Substitutions in a nanobody designed against Callosobruchus maculatus thioredoxin

Target thioredoxin sequence: MVTPVKGKEELESHLRSAGKKLVVVEFYASWCHTCQKMGQKFEEVKNEFPDVIFLKVDVDENVELSQEYEITNMPTYILFKRNEVVGSFTGNKVETLSKLITQKLLGQN

Starting nanobody sequence: QVQLQESGGGLVQAGGSLRLSCTVSGRTLSSAILGWFRQAAGKGREFVAAMTWSGGTTYHTDSVKGRFTISKDSAKNTMYLQMNSLKPEDTAVYYCAHVILDVDDGRPSGVYNWGQGTQVTVSS

The two are predicted to dock like this:
Amino acid sequence: MVTPVKGKEELESHLRSAGKKLVVVEFYASWCHTCQKMGQKFEEVKNEFPDVIFLKVDVDENVELSQEYEITNMPTYILFKRNEVVGSFTGNKVETLSKLITQKLLGQN
Amino acid sequence: QVQLQESGGGLVQAGGSLRLSCTVSGRTLSSAILGWFRQAAGKGREFVAAMTWSGGTTYHTDSVKGRFTISKDSAKNTMYLQMNSLKPEDTAVYYCAHVILDVDDGRPSGVYNWGQGTQVTVSS
Repeated sequence: MVTPVKGKEELESHLRSAGKKLVVVEFYASWCHTCQKMGQKFEEVKNEFPDVIFLKVDVDENVELSQEYEITNMPTYILFKRNEVVGSFTGNKVETLSKLITQKLLGQN
Repeated sequence: QVQLQESGGGLVQAGGSLRLSCTVSGRTLSSAILGWFRQAAGKGREFVAAMTWSGGTTYHTDSVKGRFTISKDSAKNTMYLQMNSLKPEDTAVYYCAHVILDVDDGRPSGVYNWGQGTQVTVSS
């Protein structure tokens, strides 16, 4: 199960403990139709990448955090490596997300 | 955080026009999406229209399409709702909001914050 995060301090704790592992954070809302479709697929992506840390942030419960990352459309995925944003994806194509994750695992460190 | 203040509401006869303003202050984000909602007495808030602050994509609900136009003046940090051919059923409190959209259908899926609202009353 993808780990839900509540608040900035909890997100930062996960980012610190990740070391050099890639962290993928999904920003979503429960009544966002595209987010519901992508949510099941995101669990499948998690299983595809066992060495990647997967988190989810409910925008309705995390307004200030979501505003910090300037979320304008949902779902949005932000990828972190060593506490820094290394990529983002907003969309409904799980294959594109998986390709981005693969690129960040294999590409620039 | 974005601060929002509506103005320009009032009483108008059916068939008339009115322009609402939403002044944006605090932090201005070029990627921000702002919108208009309305709430008639005893009803929930209904989405009316939205636009990106950079002047990109606009979206209007079907009931106001062709009659209402969303726009902005970046120099004045102000978003507008031009309302033409007003009907009594357009009577409501109108709110501006800082919103998040669903990527597929462009409908509001979240709201960061609301303005305080401005009353529009359309007499028959």

The site on thioredoxin consisted mainly of residues Trp31 to Thr34, a helical patch from Val59 to Gln67, the loop around Thr72 and Met74, and Thr90 to Asn92. The starting binder reached it chiefly through CDR3. Binder Leu101 and Val103 formed backbone hydrogen bonds with the target's Thr72 to Met74 stretch, Asp102 and Asp104 hydrogen bonded to target Thr34, and Ile100 and Tyr112 lay against the helical patch. Residues are numbered sequentially along each chain, without an antibody numbering scheme. All structures and effects on binding were computed, and none was tested experimentally.

The I100L/V103I variant was predicted to engage the target less strongly than the starting design did. Binder Ile100 had rested against target Val59 and Ile71 to Met74, and Val103 against target Thr34, Met74, Thr90 and Gly91. Both substitutions kept hydrophobic character but altered shape, suggesting a close fit at one or both positions. The variant could not be placed reliably on the target.

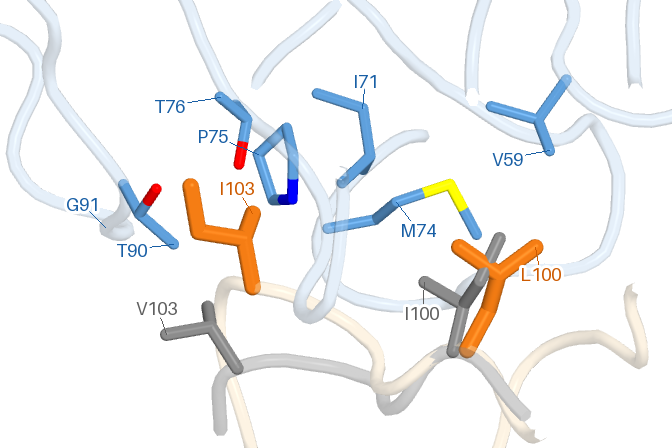
I100L and V103I overlaid on the earlier pose, with old side chains in gray, new ones in orange and target residues, including Val59, Met74 and Thr90, in blue. Each close-up shows one of several predicted models, with close polar atoms joined by dashes; the text follows the consensus of the predictions, so the two can differ.

Against the current lead, still the starting design, I100L alone was predicted to leave the nanobody a poorer binder. Its new contacts were uncertain. Leucine branches one carbon farther from the backbone than isoleucine, which may have fitted less well between target Val59 and Met74.

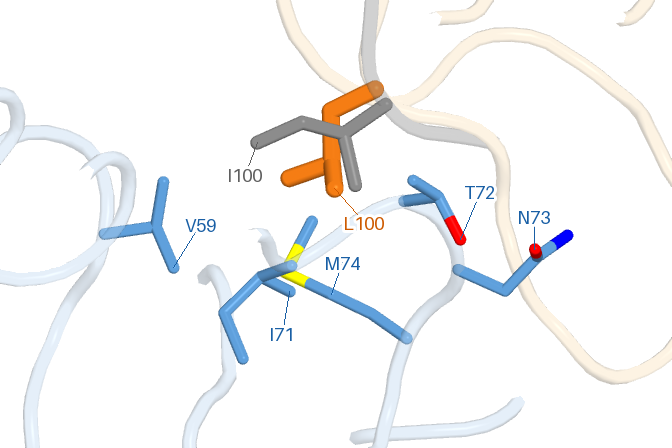
I100L on the earlier pose, with target Val59 and Ile71 to Met74.

For the P108E variant, binding was expected to be weaker than the current lead's. Pro108 in the binder's CDR3 had only grazed target Trp31, and no dependable complex emerged with glutamate. A long, charged side chain may have been poorly accommodated near that indole ring.

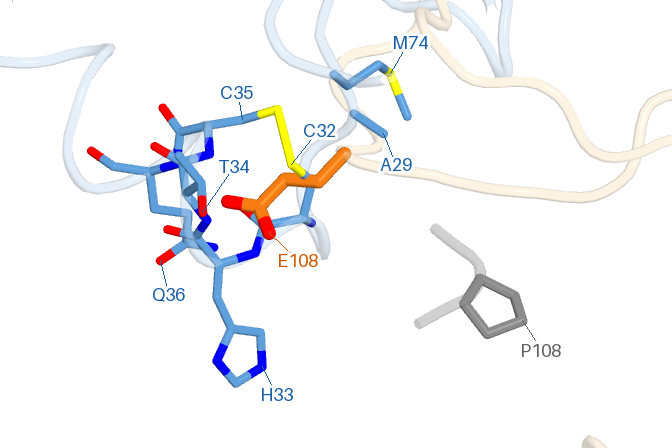
P108E on the earlier pose, with target Cys32 to Gln36 and Met74.

Binding was evaluated for I100V with L101R, which hurt it in the model. Valine shortened a side chain that had contacted target Val59 and Met74, while arginine added charge where the binder's backbone had paired with target Thr72 and Met74. The variant's placement was unresolved, and either substitution could have been responsible.

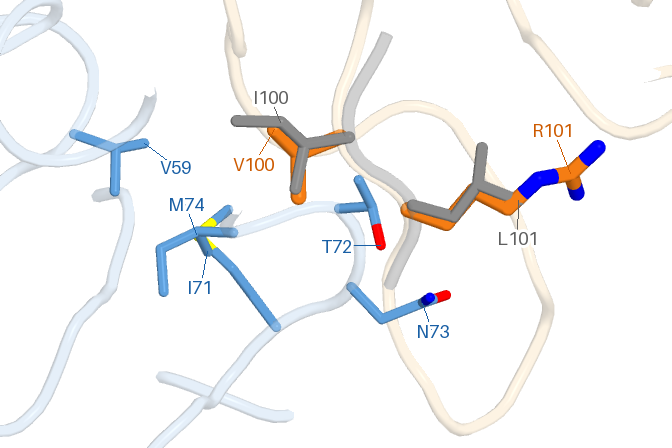
I100V and L101R with target Val59 and Ile71 to Met74.

The S109V/Y112L variant engaged the target less strongly in the model than the current lead did. Binder Ser109 had contacted target Cys32. Binder Tyr112 had covered target Val63, Ser66 and Gln67 and hydrogen bonded to the backbone of Ser66 and Ile71. Leucine's side chain cannot form such bonds, a plausible cost, but the new contacts were unclear and the two effects were not separated.

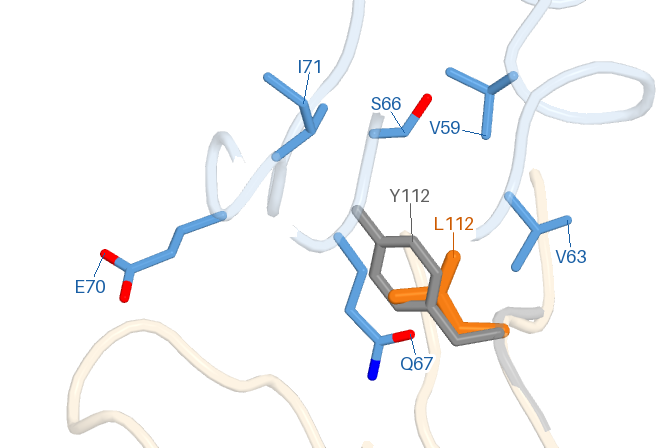
Y112L on the earlier pose, with target Val63, Ser66, Gln67 and Ile71.

Against the current lead, I33S with P108S was predicted to make the nanobody a far better binder. In CDR1, Ile33 had pressed against target Thr72, whereas Ser33 only brushed Thr72 and Asn73, and nearby binder Ser31 gained a backbone hydrogen bond to Thr72. In CDR3, Ser108 settled against target Trp31, which proline had scarcely reached. Contacts of binder Ile100 with target Asn73 and binder Ser109 with target Cys32 were lost. Less bulk in one loop and more flexibility in the other may have improved the fit, although neither substitution could be credited alone. Both were carried forward.

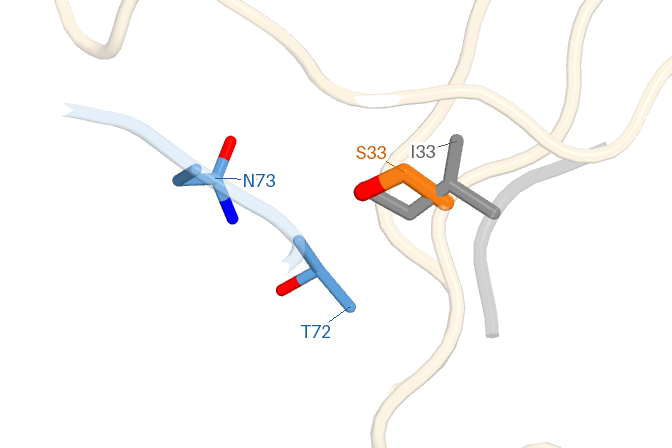
I33S with target Thr72 and Asn73.

For the I100Y variant, binding was expected to be stronger than the current lead's. Tyrosine retained isoleucine's contacts with target Trp31, Val59, Thr72 and Met74 and extended to Asp60, with which it formed a hydrogen bond. Binder Val103 also gained contact with target Asn73, and binder Tyr112 with target Val59. An aromatic ring tipped with a hydroxyl appeared to suit this largely hydrophobic surface with an acidic edge. This design became the current lead.

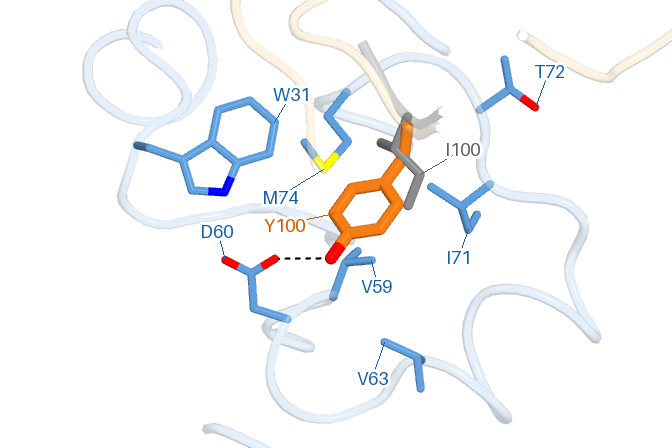
I100Y with target Trp31, Val59, Asp60 and Met74.

Binding was evaluated for V99L, which was predicted neither to help nor to hurt appreciably. Valine and leucine each made only glancing contact with target Thr72, so the extra carbon probably found little to bury. Binder Val99 was retained.

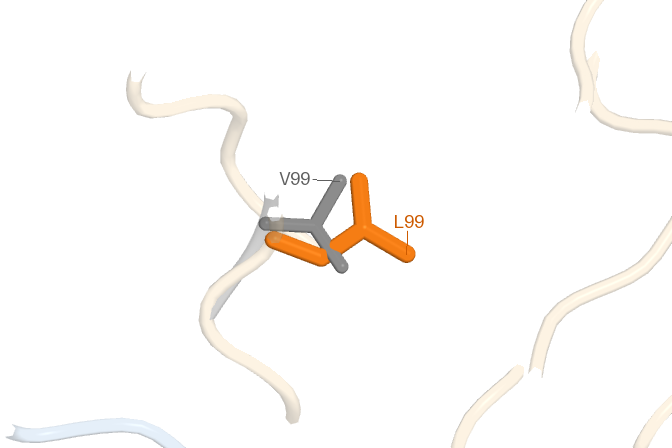
V99L, with no target residue close enough to be drawn.

The H98T/D102R variant was computed to engage the target far less strongly than the current lead did, and it had no well-defined bound position. Binder His98 had hardly met target Gln67, but Asp102 had contacted target Cys32 and hydrogen bonded to the backbone of His33 and Thr34 and to the Thr34 side chain. Backbone amides at the start of a helix favor a small anionic partner, making arginine the likelier cause, though it was not tested alone.

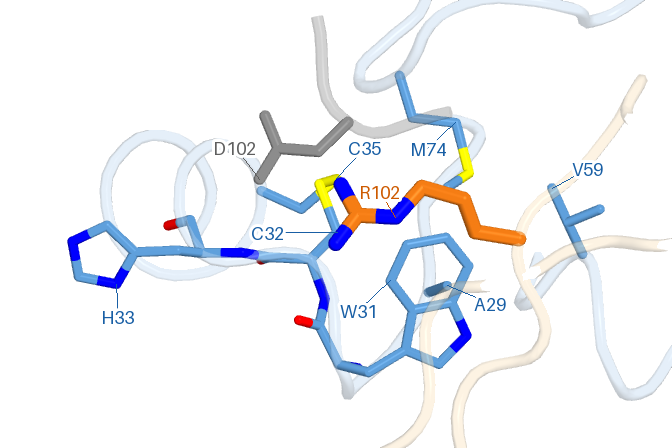
D102R on the earlier pose, with target Trp31, Cys32, His33 and Cys35.

Against the current lead, Y100H with Y112W was predicted to leave a much poorer binder. Both tyrosine hydroxyls were removed, at positions that had hydrogen bonded to target Asp60 and the Ile71 backbone, respectively. Histidine may have been too short or tryptophan too bulky, but no trustworthy complex was available to distinguish these possibilities.

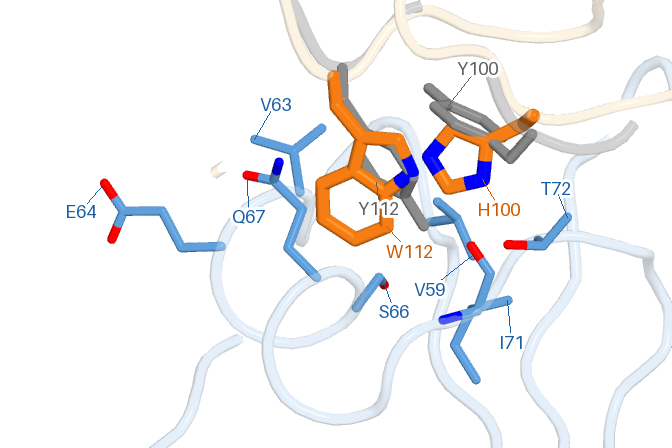
Y100H and Y112W on the earlier pose, with target Val59, Val63, Gln67 and Ile71.

For the S33G variant, binding was expected to be far weaker than the current lead's. Binder Gly33 kept serine's marginal contact with target Thr72 but not that with Asn73, and binder Val103 lost its packing against target Gly91. These small changes did not explain so large an effect.

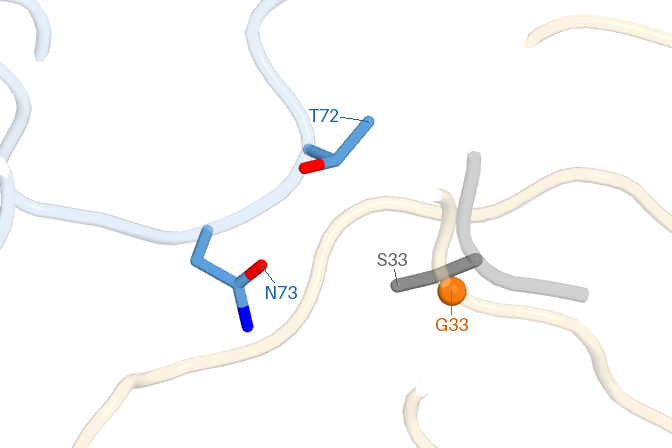
S33G with target Thr72 and Asn73.

Binding was evaluated for D102N, which lowered the predicted affinity. Asparagine still lay against target Cys32 and hydrogen bonded to Thr34, but the bonds to the target backbone at His33 and Thr34 disappeared. Because asparagine is nearly the same size as aspartate, this pointed to the charged carboxylate as the feature that suited the start of the helix.

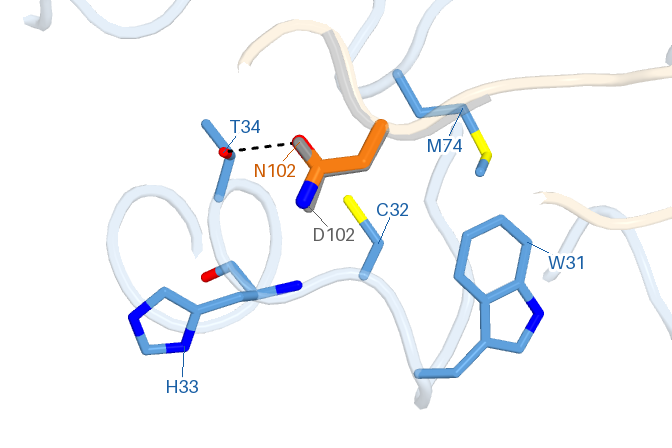
D102N with target Cys32, His33 and Thr34.

The Y100D variant was predicted to engage the target much less strongly than the current lead did. Its contacts could not be assigned. Aspartate lacks the ring that had lain against target Trp31, Val59 and Met74, and it would probably have brought a repelling negative charge near target Asp60.

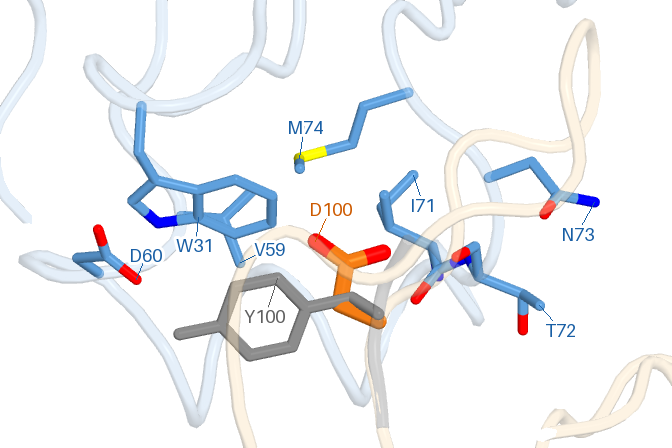
Y100D on the earlier pose, with target Trp31, Val59, Asp60 and Met74.

Against the current lead, V99A with Y112F was predicted to yield a far poorer binder, whose orientation was uncertain. Phenylalanine kept the ring of binder Tyr112 but could not hydrogen bond to the backbone of target Ile71. That loss may have mattered, although binder Val99, despite only skimming target Thr72, could also have supported the shape of CDR3.

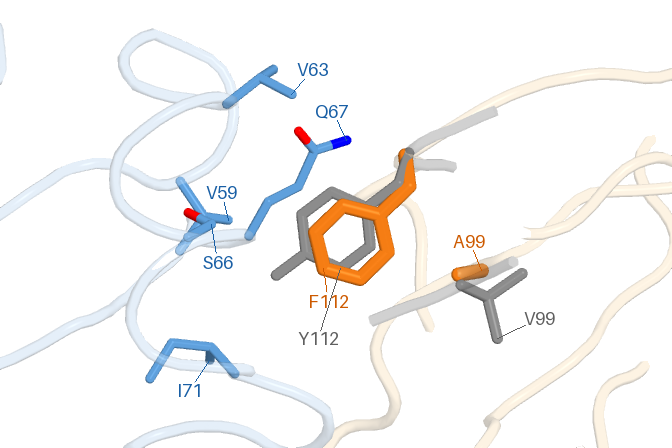
V99A and Y112F with target Val59, Val63, Ser66, Gln67 and Ile71.

For the L101F/V103G variant, binding was expected to be much weaker than the current lead's. Both original residues had paired with the target backbone, and binder Val103 had nestled among target Thr34, Asn73, Met74, Thr90 and Gly91. Glycine may have emptied that space and loosened the pairing, or phenylalanine may have crowded it. The modeled complex was too uncertain to tell.

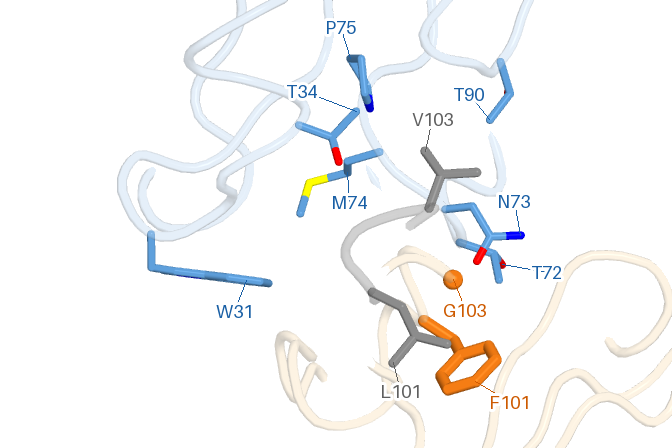
L101F and V103G on the earlier pose, with target Thr34, Thr72, Met74 and Thr90.

Binding was evaluated for S31H with S33G, which helped it in the model. Binder His31 kept the backbone hydrogen bond to target Thr72 but lost serine's bond to target Glu70. As before, binder Gly33 only grazed target Thr72, and binder Val103 lost its packing against target Gly91. Since S33G alone had been strongly unfavorable, histidine appeared to more than compensate in that background, although the contacts did not show how. Both substitutions were kept.

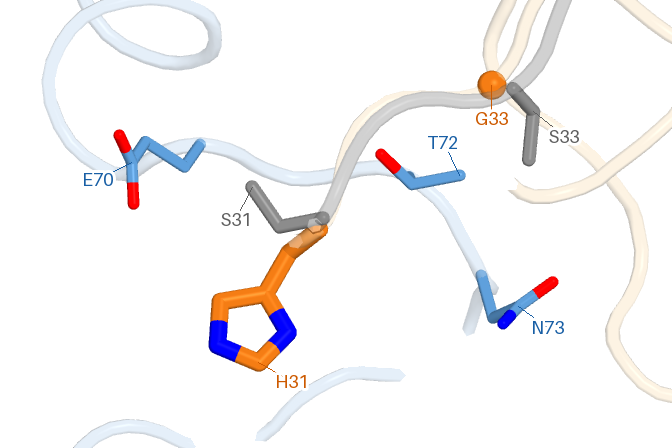
S31H and S33G with target Glu70, Thr72 and Asn73.

This last design was the best overall. It differed from the start by S31H, I33G, I100Y and P108S and was predicted to bind far better, with a confidently modeled interface that also included a hydrogen bond from binder Arg27 to the backbone of target Gln67.

Final nanobody sequence: QVQLQESGGGLVQAGGSLRLSCTVSGRTLSHAGLGWFRQAAGKGREFVAAMTWSGGTTYHTDSVKGRFTISKDSAKNTMYLQMNSLKPEDTAVYYCAHVYLDVDDGRSSGVYNWGQGTQVTVSS

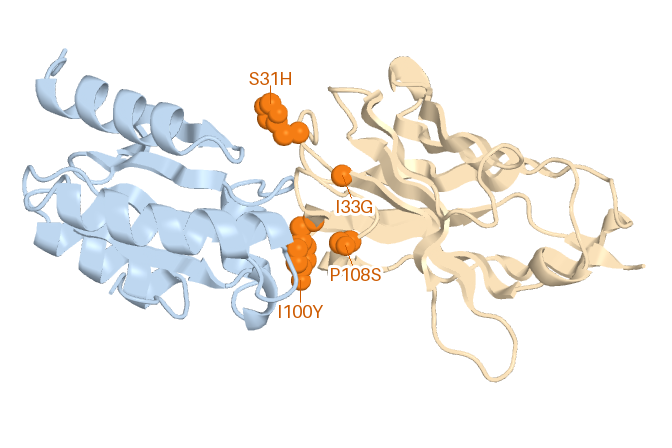
The final complex, with the target in pale blue, the binder in pale orange and side chains that differ from the start as orange spheres.

Taken together, the predictions favored an interface carried by CDR3, with binder Leu101 and Val103 pairing with the target backbone at Thr72 and Met74 and the compact, hydrophobic Val103 side chain packed alongside. They favored tyrosine at binder position 100, spanning the hydrophobic surface to reach target Asp60, and aspartate at 102, facing the backbone of target His33 and Thr34. Binder Tyr112 supplied a ring for the helical patch and a hydroxyl for the target's Ile71 backbone. Binder Asp104 bonded to target Thr34 and Asn92 but was never varied. At the periphery, small residues at binder positions 33 and 108 were favored in combination, with Gly33 preferred only alongside His31.

The predictions argued against leucine or aspartate at binder position 100, loss of the carboxylate at 102 and glutamate at 108. Every design that replaced binder Leu101, Val103 or Tyr112 also had weaker predicted binding, although each carried a second substitution that may have contributed.